The starting design is a 124-residue nanobody (VHH) directed at a SWIM-type domain-containing protein from Gammaproteobacteria. All structures and binding effects described here are computed, not measured in a laboratory.

Target sequence: MDNDAFRSTYRAVNERFCPYEKSILTNSCGCALARKFCIAEREGVQCSDEAAQTTCLHLLDLLRQQARFALKSTDTQSALPHAKAMRVQVGGLRGIRAALAPEQPVPSHVDDIRATILAAIEAFGSLEQLPFQLVMQQIAAYQGRKRIRRGGK

Starting nanobody: QVQLQESGGGLVQAGGSLRLSCATSTHLDDLWVMAWFRQAPGKEREFVAVLILNGDKTDYANSVKNRFTISRDNAKNTVYLQMNSLKPEDTAVYYCAAEDLPILDYKPKYFDNWGQGTQVTVSS

Predicted complex (target, then binder):
């Protein structure tokens, strides 16, 4: 399948795209509503629920706004777009998990985005009422698949 | 951060055509969305066209629909805006914008990455 045919088919089957598609495909997180598919050896992720998709988009917008504000005084940080996207998505989910269970270690892999979002809404009342200071700490600390430098200590 | 550079603007007579280019510093497959906005003197920046790079979904402002076409060239990391049947009211500075995350809507506030702009002037 050539690139034009792939893109046309992808668009036809994935109108309800998962906003976390890249994070799911790199195995950084999962979601009970995610429906993976494959076209000509290329993978995609669809969301099985439109309202959930909108909620994820709303969460990402809030996280990006907060990250922009929090990074204004250090705007030389995290120059690469791919690193910024993963930091906001996965670091944001890790921050939410930390806020939900502050006595627990922060998970490296967030198994269910939908469950995490629903738990956050229940605990804090709305996505707008997330403890963004804590969440931004996890976004700032997120390094993706960076190796921990601990040689010989 | 994505660096964006527009080119291809200029002076053109009404009814004419121009093709704008937006070169990016990153591979297009690493981006989610690229869009064109324009700003006429004394007006707010307004949406023109959008390309969702995953799947090549496009959308356009009603004022340019069927006259403008957004497209891409992955080999050149470039997105284009083909502008046909130009009118004096198309006169504006045209900006390209990009994001690597899905966005709620095609409004300027959802984009953190912008080019410097290129002037398009359509004379009657």
């Amino acid at each position: 399948m050539d690139n034009d045919a792939f893109r046309s088919t992808y668009r036809a089957v994935n109108e309800r795209f998962c906003p976390y598609e890249k994070s799911i495909l790199t195995n950084s997180c999962g979601c009970a509503l995610a429906r993976k598919f494959c076209i000509a050896e290329r993978e995609g992720v669809q969301c099985s629920d439109e309202a959930a998709q909108t909620t994820c988009l709303h969460l990402l917008d809030l996280l990006r706004q907060q990250a922009r504000f929090a990074l204004k005084s250090t705007d030389t940080q995290s120059a690469l777009p791919h690193a910024k996207a993963m930091r906001v998505q996965v670091g944001g989910l890790r921050g939410i998990r930390a806020a939900l269970a502050p006595e627990q270690p922060v998970p490296s892999h967030v198994d269910d985005i939908r469950a995490t979002i629903l738990a956050a809404i229940e605990a804090f009342g709305s996505l707008e009422q997330l403890p963004f200071q804590l969440v931004m700490q996890q976004i700032a600390a997120y390094q993706g698949r960076k190796r921990i430098r601990r040689g010989g200590k | 951060q994505v660096q964006l550079q527009e080119s291809g603007g200029g002076l053109v007579q009404a009814g004419g055509s121009l093709r704008l280019s937006c070169a990016t510093s990153t591979h297009l497959d690493d981006l989610w969305v690229m869009a064109w906005f324009r700003q006429a003197p004394g007006k707010e920046r307004e949406f023109v066209a959008v390309l969702i790079l995953n799947g090549d979904k496009t959308d356009y402002a009603n004022s340019v629909k069927n006259r403008f076409t957004i497209s891409r060239d992955n080999a050149k990391n470039t997105v284009y805006l083909q502008m046909n049947s130009l009118k004096p009211e198309d006169t504006a500075v045209y900006y390209c914008a990009a994001e690597d995350l899905p966005i709620l809507d095609y409004k300027p506030k959802y984009f953190d990455n912008w080019g410097q702009g290129t002037q398009v002037t359509v004379s009657s």

Residues are numbered sequentially along each chain, not by an antibody scheme. The binder's CDR1 touches target F17 and K22, while CDR2 meets target R7, Y10, R11 and E21. CDR3 lies against helical residues from target L57 to Q89, reaches F17 and P19 in a loop, and forms salt bridges with R68 and K84.

## Variant 1: L31->K and L101->F

Binder L31 grazes target K22, while L101 in CDR3 packs against R64, A85, V88 and Q89. Predicted affinity falls relative to the starting design, and no reliable pose emerges. Lysine may be repelled by K22, or phenylalanine may fit the leucine's site poorly.

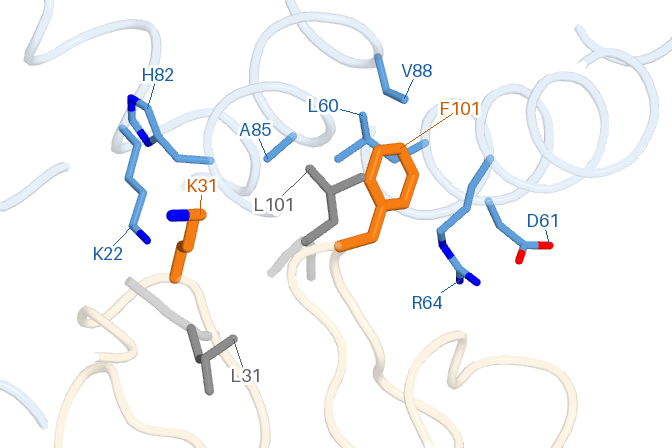
L101->F and L31->K, overlaid on the earlier pose near target K22, R64, A85 and V88, with old side chains gray, new ones orange and target residues blue. In every panel, a dashed line is a polar contact in that particular model; a bond that most other predictions lack is treated as absent in the text.

## Variant 2: I103->H and Y110->H

Binder I103 brushes target L57; Y110 rests on D61 and makes a backbone hydrogen bond to R64. Introducing both histidines lowers predicted affinity and leaves the pose uncertain. The smaller ring at 110 may cover D61 less well, though either mutation could be responsible.

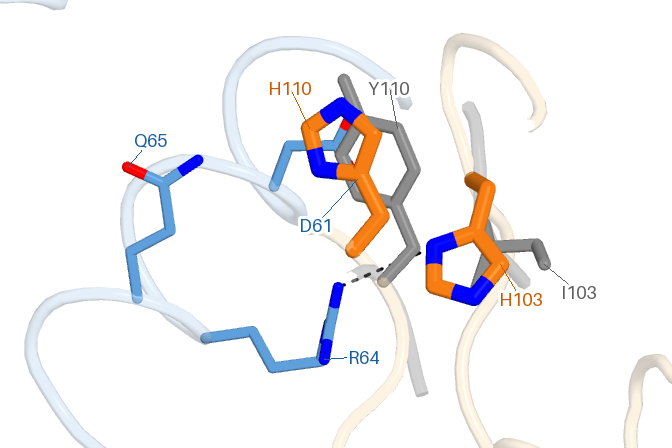
Y110->H and I103->H near target D61, R64 and Q65.

## Variant 3: W32->V and K57->W

Binder W32 lies against target F17, and K57 against R11. This pair is expected to weaken the complex greatly, and its geometry is unresolved. Valine probably cannot replace the aromatic contact with F17, but the added bulk at 57 may also matter.

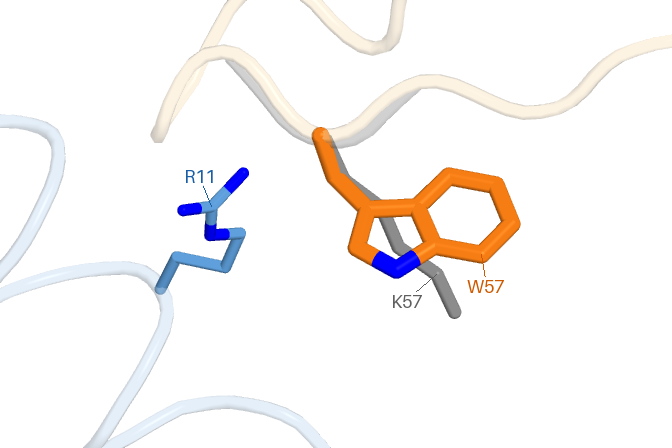
K57->W beside target R11, overlaid on the earlier pose.

## Variant 4: G55->F and L101->R

Binder G55 only skims target R7, Y10 and R11, while L101 sits among R64, A85, V88 and Q89. Given these mutations, binding is predicted to diminish, with no dependable pose. Arginine plausibly suits neither the nonpolar A85 and V88 nor the positive R64.

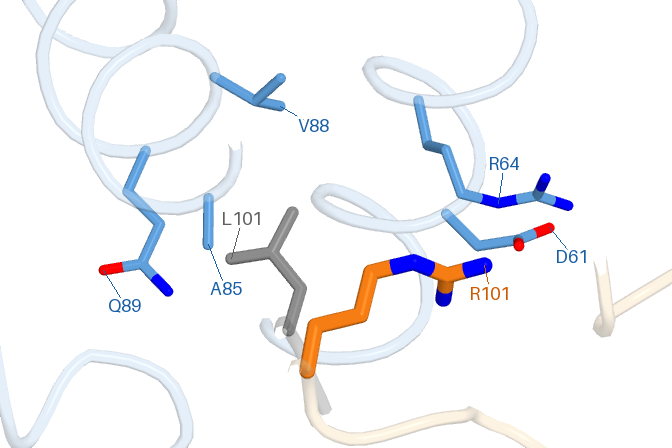
L101->R near target R64, A85, V88 and Q89.

## Variant 5: L104->R

Binder L104 packs against target L57 and D61. The variant has lower predicted affinity and cannot be placed confidently. Although arginine could pair with D61, a compact hydrophobic side chain seems more useful beside L57.

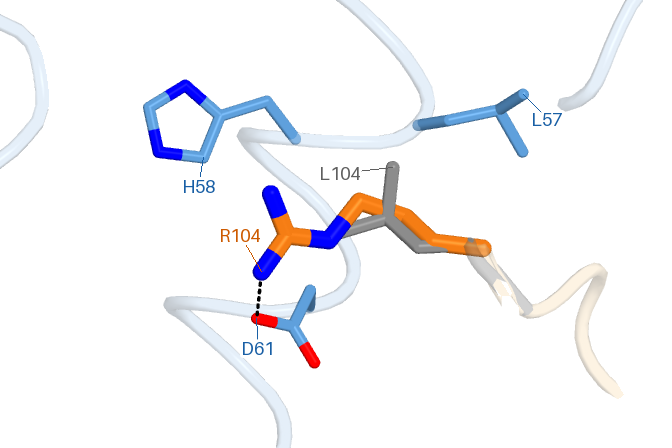
L104->R near target L57, H58 and D61.

## Variant 6: D29->Y

Binder D29 in CDR1 has only marginal contact with target K22. Introducing tyrosine reduces predicted affinity and gives no trustworthy pose. That faint contact explains little, though losing a negative charge near a basic surface may hurt.

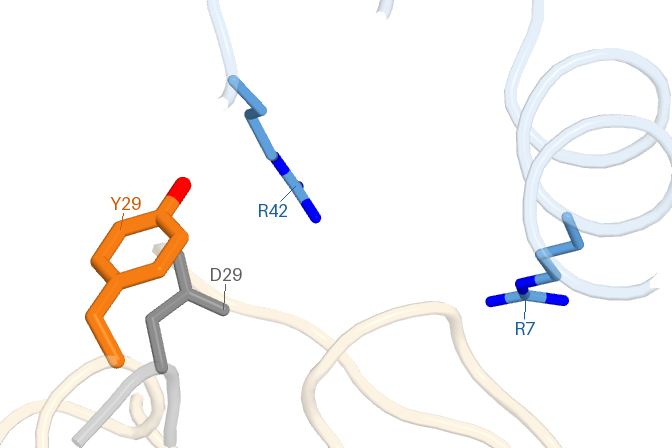
D29->Y near target R7 and R42.

## Variant 7: N54->R

Binder N54 in CDR2 hydrogen-bonds to target Y10 and E21 and leans on Y10. The mutation is expected to strengthen the complex greatly, and this becomes the best design so far.

The pose shifts. R54 packs against F6 and Y10, forms a salt bridge with E21 and hydrogen-bonds to the backbone of E43. Arginine's long stem and polar tip appear well suited to aromatic rings beside an acid, although the repositioning may also contribute.

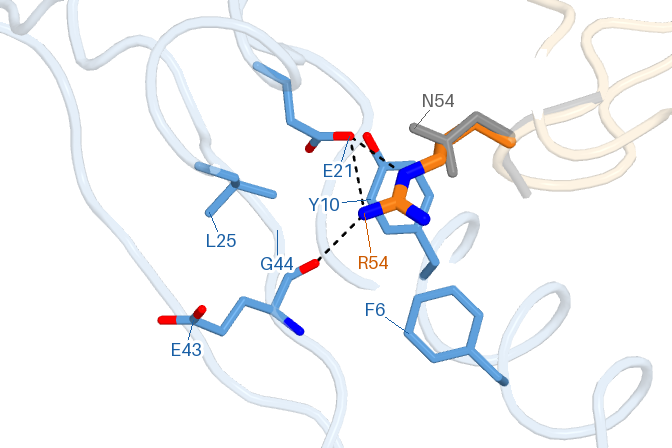
N54->R among target F6, Y10, E21 and E43.

## Variant 8: D100->V and F111->W

In the design carrying R54, binder D100 touches target A85 and hydrogen-bonds to its backbone; F111 grazes R64. Given both mutations, predicted binding is much diminished and the pose is uncertain. Valine's side chain cannot hydrogen-bond, and tryptophan may crowd CDR3.

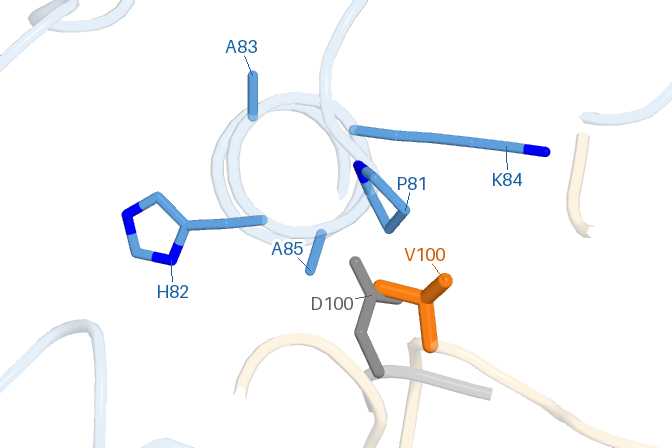
D100->V near target P81, K84 and A85.

## Variant 9: D30->E and I103->D

Binder D30 now just brushes target K22, and I103 lightly touches L57 and R64. Predicted affinity drops sharply, with no convincing pose. Such light contacts do not explain the loss, though an aspartate at 103 might disturb the loop or repel target D61.

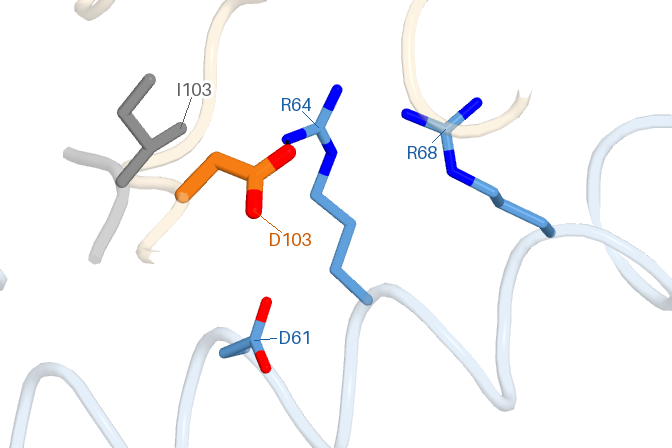
I103->D near target D61, R64 and R68.

## Variant 10: W32->V and D56->W

Binder W32 rests on target F17. D56 lies against R7, makes a backbone hydrogen bond to R11 and sits near the like-charged D4. Introducing this pair greatly decreases predicted affinity and leaves the binder without a settled position. Both variants containing V32 fare badly, suggesting that W32 matters, though neither isolates it.

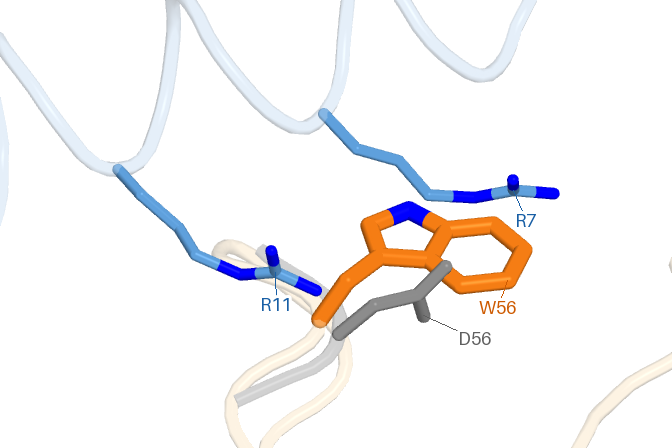
D56->W near target R7 and R11.

## Variant 11: G55->D and Y110->R

Binder G55 makes a backbone hydrogen bond to target R11. Y110 packs on D61 and makes a backbone hydrogen bond to R64. These mutations are expected to strengthen the complex, and both join R54 in the best design so far.

Both backbone bonds persist. D55 adds packing against Y10 and R11, R110 adds a salt bridge with D61, and binder K109 gains a backbone hydrogen bond to R64. Extra contact at 55 and charge pairing at 110 could each help.

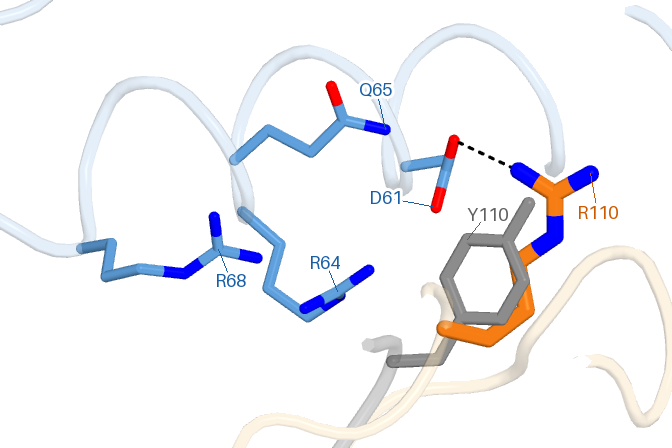
Y110->R near target D61, R64, Q65 and R68.

## Variant 12: D55->N and I103->T

Binder D55 sits against target Y10 and R11, bonding to R11 through the backbone; I103 barely reaches L57. Given these mutations, much weaker binding is predicted.

N55 leaves those partners and merely brushes E15 and F17, T103 still grazes L57, and binder K109 loses its bond to R64. The lost contacts may account for the decline, but which mutation causes it is unclear.

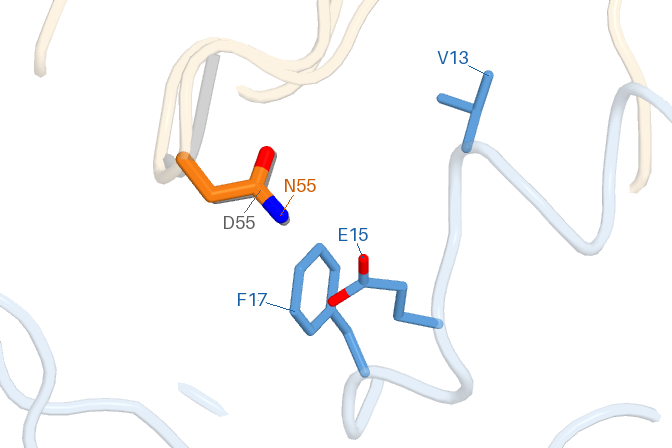
D55->N near target V13, E15 and F17, with the old binder overlaid on the new pose.

## Variant 13: R110->K and D112->L

Binder R110 pairs with target D61, while D112 forms salt bridges with R64 and R68. Predicted affinity falls far below the best design so far.

K110 keeps arginine's contacts, whereas L112 touches R64 and R68 without balancing their charge. The pose shifts, breaking the binder's hydrogen bonds from R54 to E43 and from K109 to R64. Losing the acid at 112 is the likelier cause.

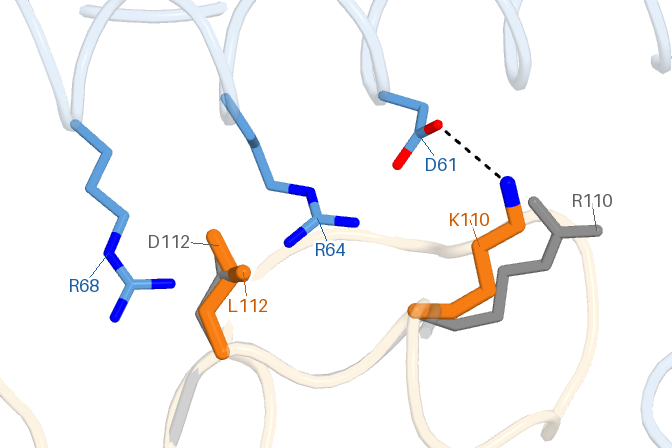
D112->L and R110->K near target D61, R64 and R68, with the old binder overlaid on the new pose.

## Variant 14: R54->Q and L104->I

Binder R54 contacts target F6, Y10, E21 and E43, and L104 packs against L57, H58 and D61. Introducing both mutations leaves predicted affinity about unchanged, and neither is carried forward.

Q54 packs on Y10 and hydrogen-bonds to Y10 and E21, I104 retains leucine's contacts, and binder D56 gains a salt bridge with R7. A long polar side chain at 54 may therefore suffice without a charge, or the other changes may compensate.

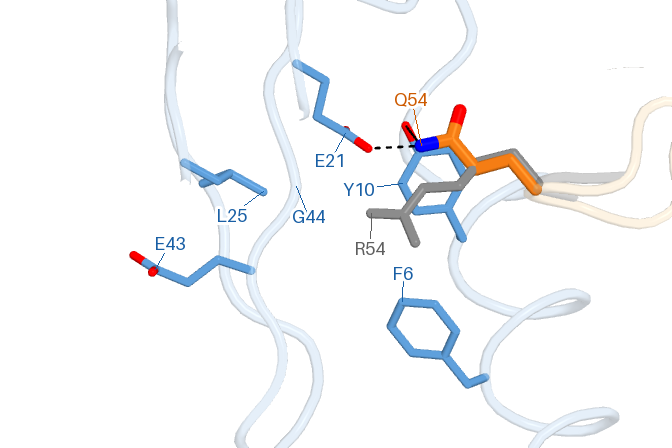
R54->Q among target F6, Y10, E21 and E43.

## Variant 15: D55->Y and F111->Y

Binder D55 packs against target Y10 and R11, while F111 skims R64. The pair is expected to strengthen the complex, and both tyrosines enter the best design so far.

Y55 preserves the packing and the backbone bond to R11 while also reaching F17, and binder D56 gains a backbone bond to R11. Y111 still only skims R64, so broader packing at 55 is the more plausible explanation. Phenylalanine at 55 was tried only alongside L101->R, which may have masked a similar benefit.

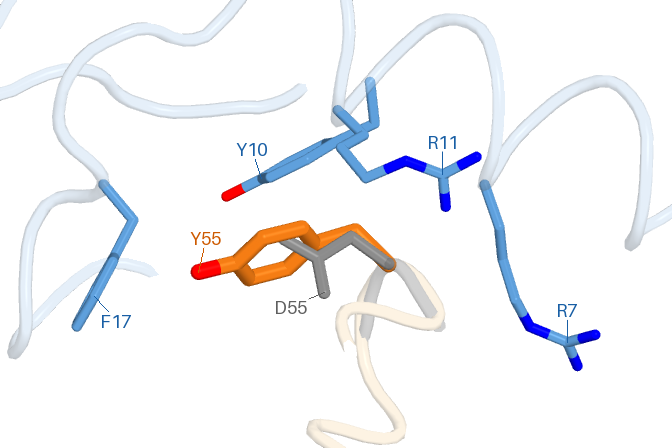
D55->Y among target R7, Y10, R11 and F17.

## Variant 16: L101->E

Binder L101 remains against target R64, A85, V88 and Q89. Given glutamate here, predicted binding is greatly diminished.

E101 forms a salt bridge with R64 and a hydrogen bond to Q89 but stops packing against V88 and Q89. Elsewhere, binder D112 loses its salt bridge with R64, T26 leaves P81, and K109's backbone bond moves from R64 to R68. The new polar contacts apparently cannot repay the lost hydrophobic fit, and E101 may compete with D112 for R64.

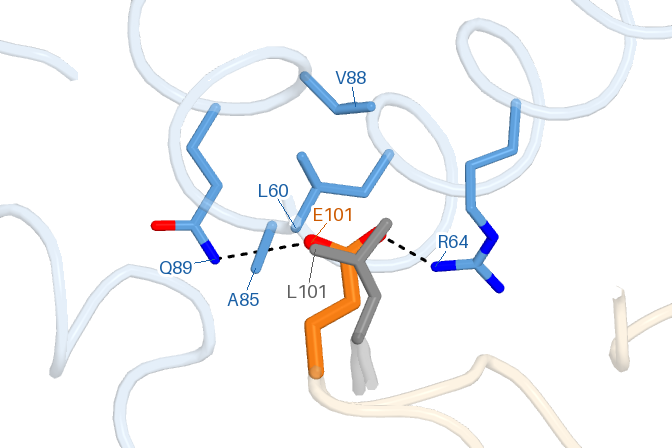
L101->E among target R64, A85, V88 and Q89.

## The resulting design and what the target favors

Variant 15 is the best overall, carrying N54->R, G55->Y, Y110->R and F111->Y. Its modelled interface is confident, and it is predicted to bind far better than the starting design.

Final nanobody: QVQLQESGGGLVQAGGSLRLSCATSTHLDDLWVMAWFRQAPGKEREFVAVLILRYDKTDYANSVKNRFTISRDNAKNTVYLQMNSLKPEDTAVYYCAAEDLPILDYKPKRYDNWGQGTQVTVSS

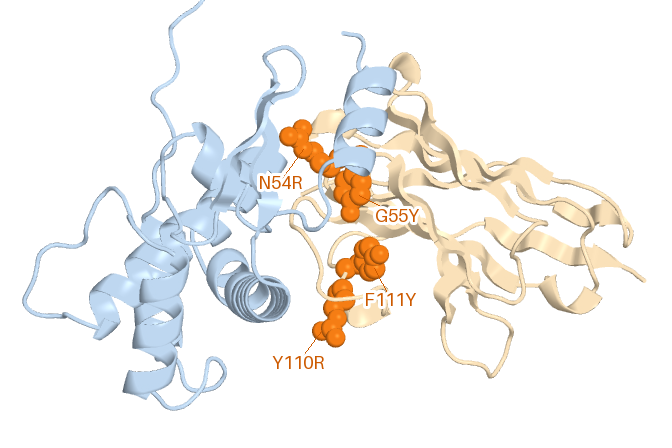
The final complex, with the target pale blue, the binder pale orange and side chains that differ from the start as orange spheres.

In CDR2, the predictions favor a long polar side chain at binder 54, arginine or possibly glutamine, reaching target Y10 and E21. They favor tyrosine at 55 against Y10, R11 and F17. In CDR1, they support keeping aromatic W32 on F17 and acidic D29, which ends up paired with target R7, as does D56.

In CDR3, they favor leucine at 101 against target A85 and V88, and leucine or isoleucine at 104 against L57. Charges suit the positions with opposite partners: arginine at 110 for target D61, and aspartate at 112 for R64, R68 and K84. Binder D100, bonded to the backbone of A85, also seems worth keeping.

The predictions argue against charged residues at 101, arginine at 104, shrinking W32 and removing the acid at 112. They also suggest caution with I103, since every variant replacing it fares worse despite its light contact. Much of this evidence comes from paired mutations, so it is firmest at positions 29, 54, 101 and 104, which were each changed alone.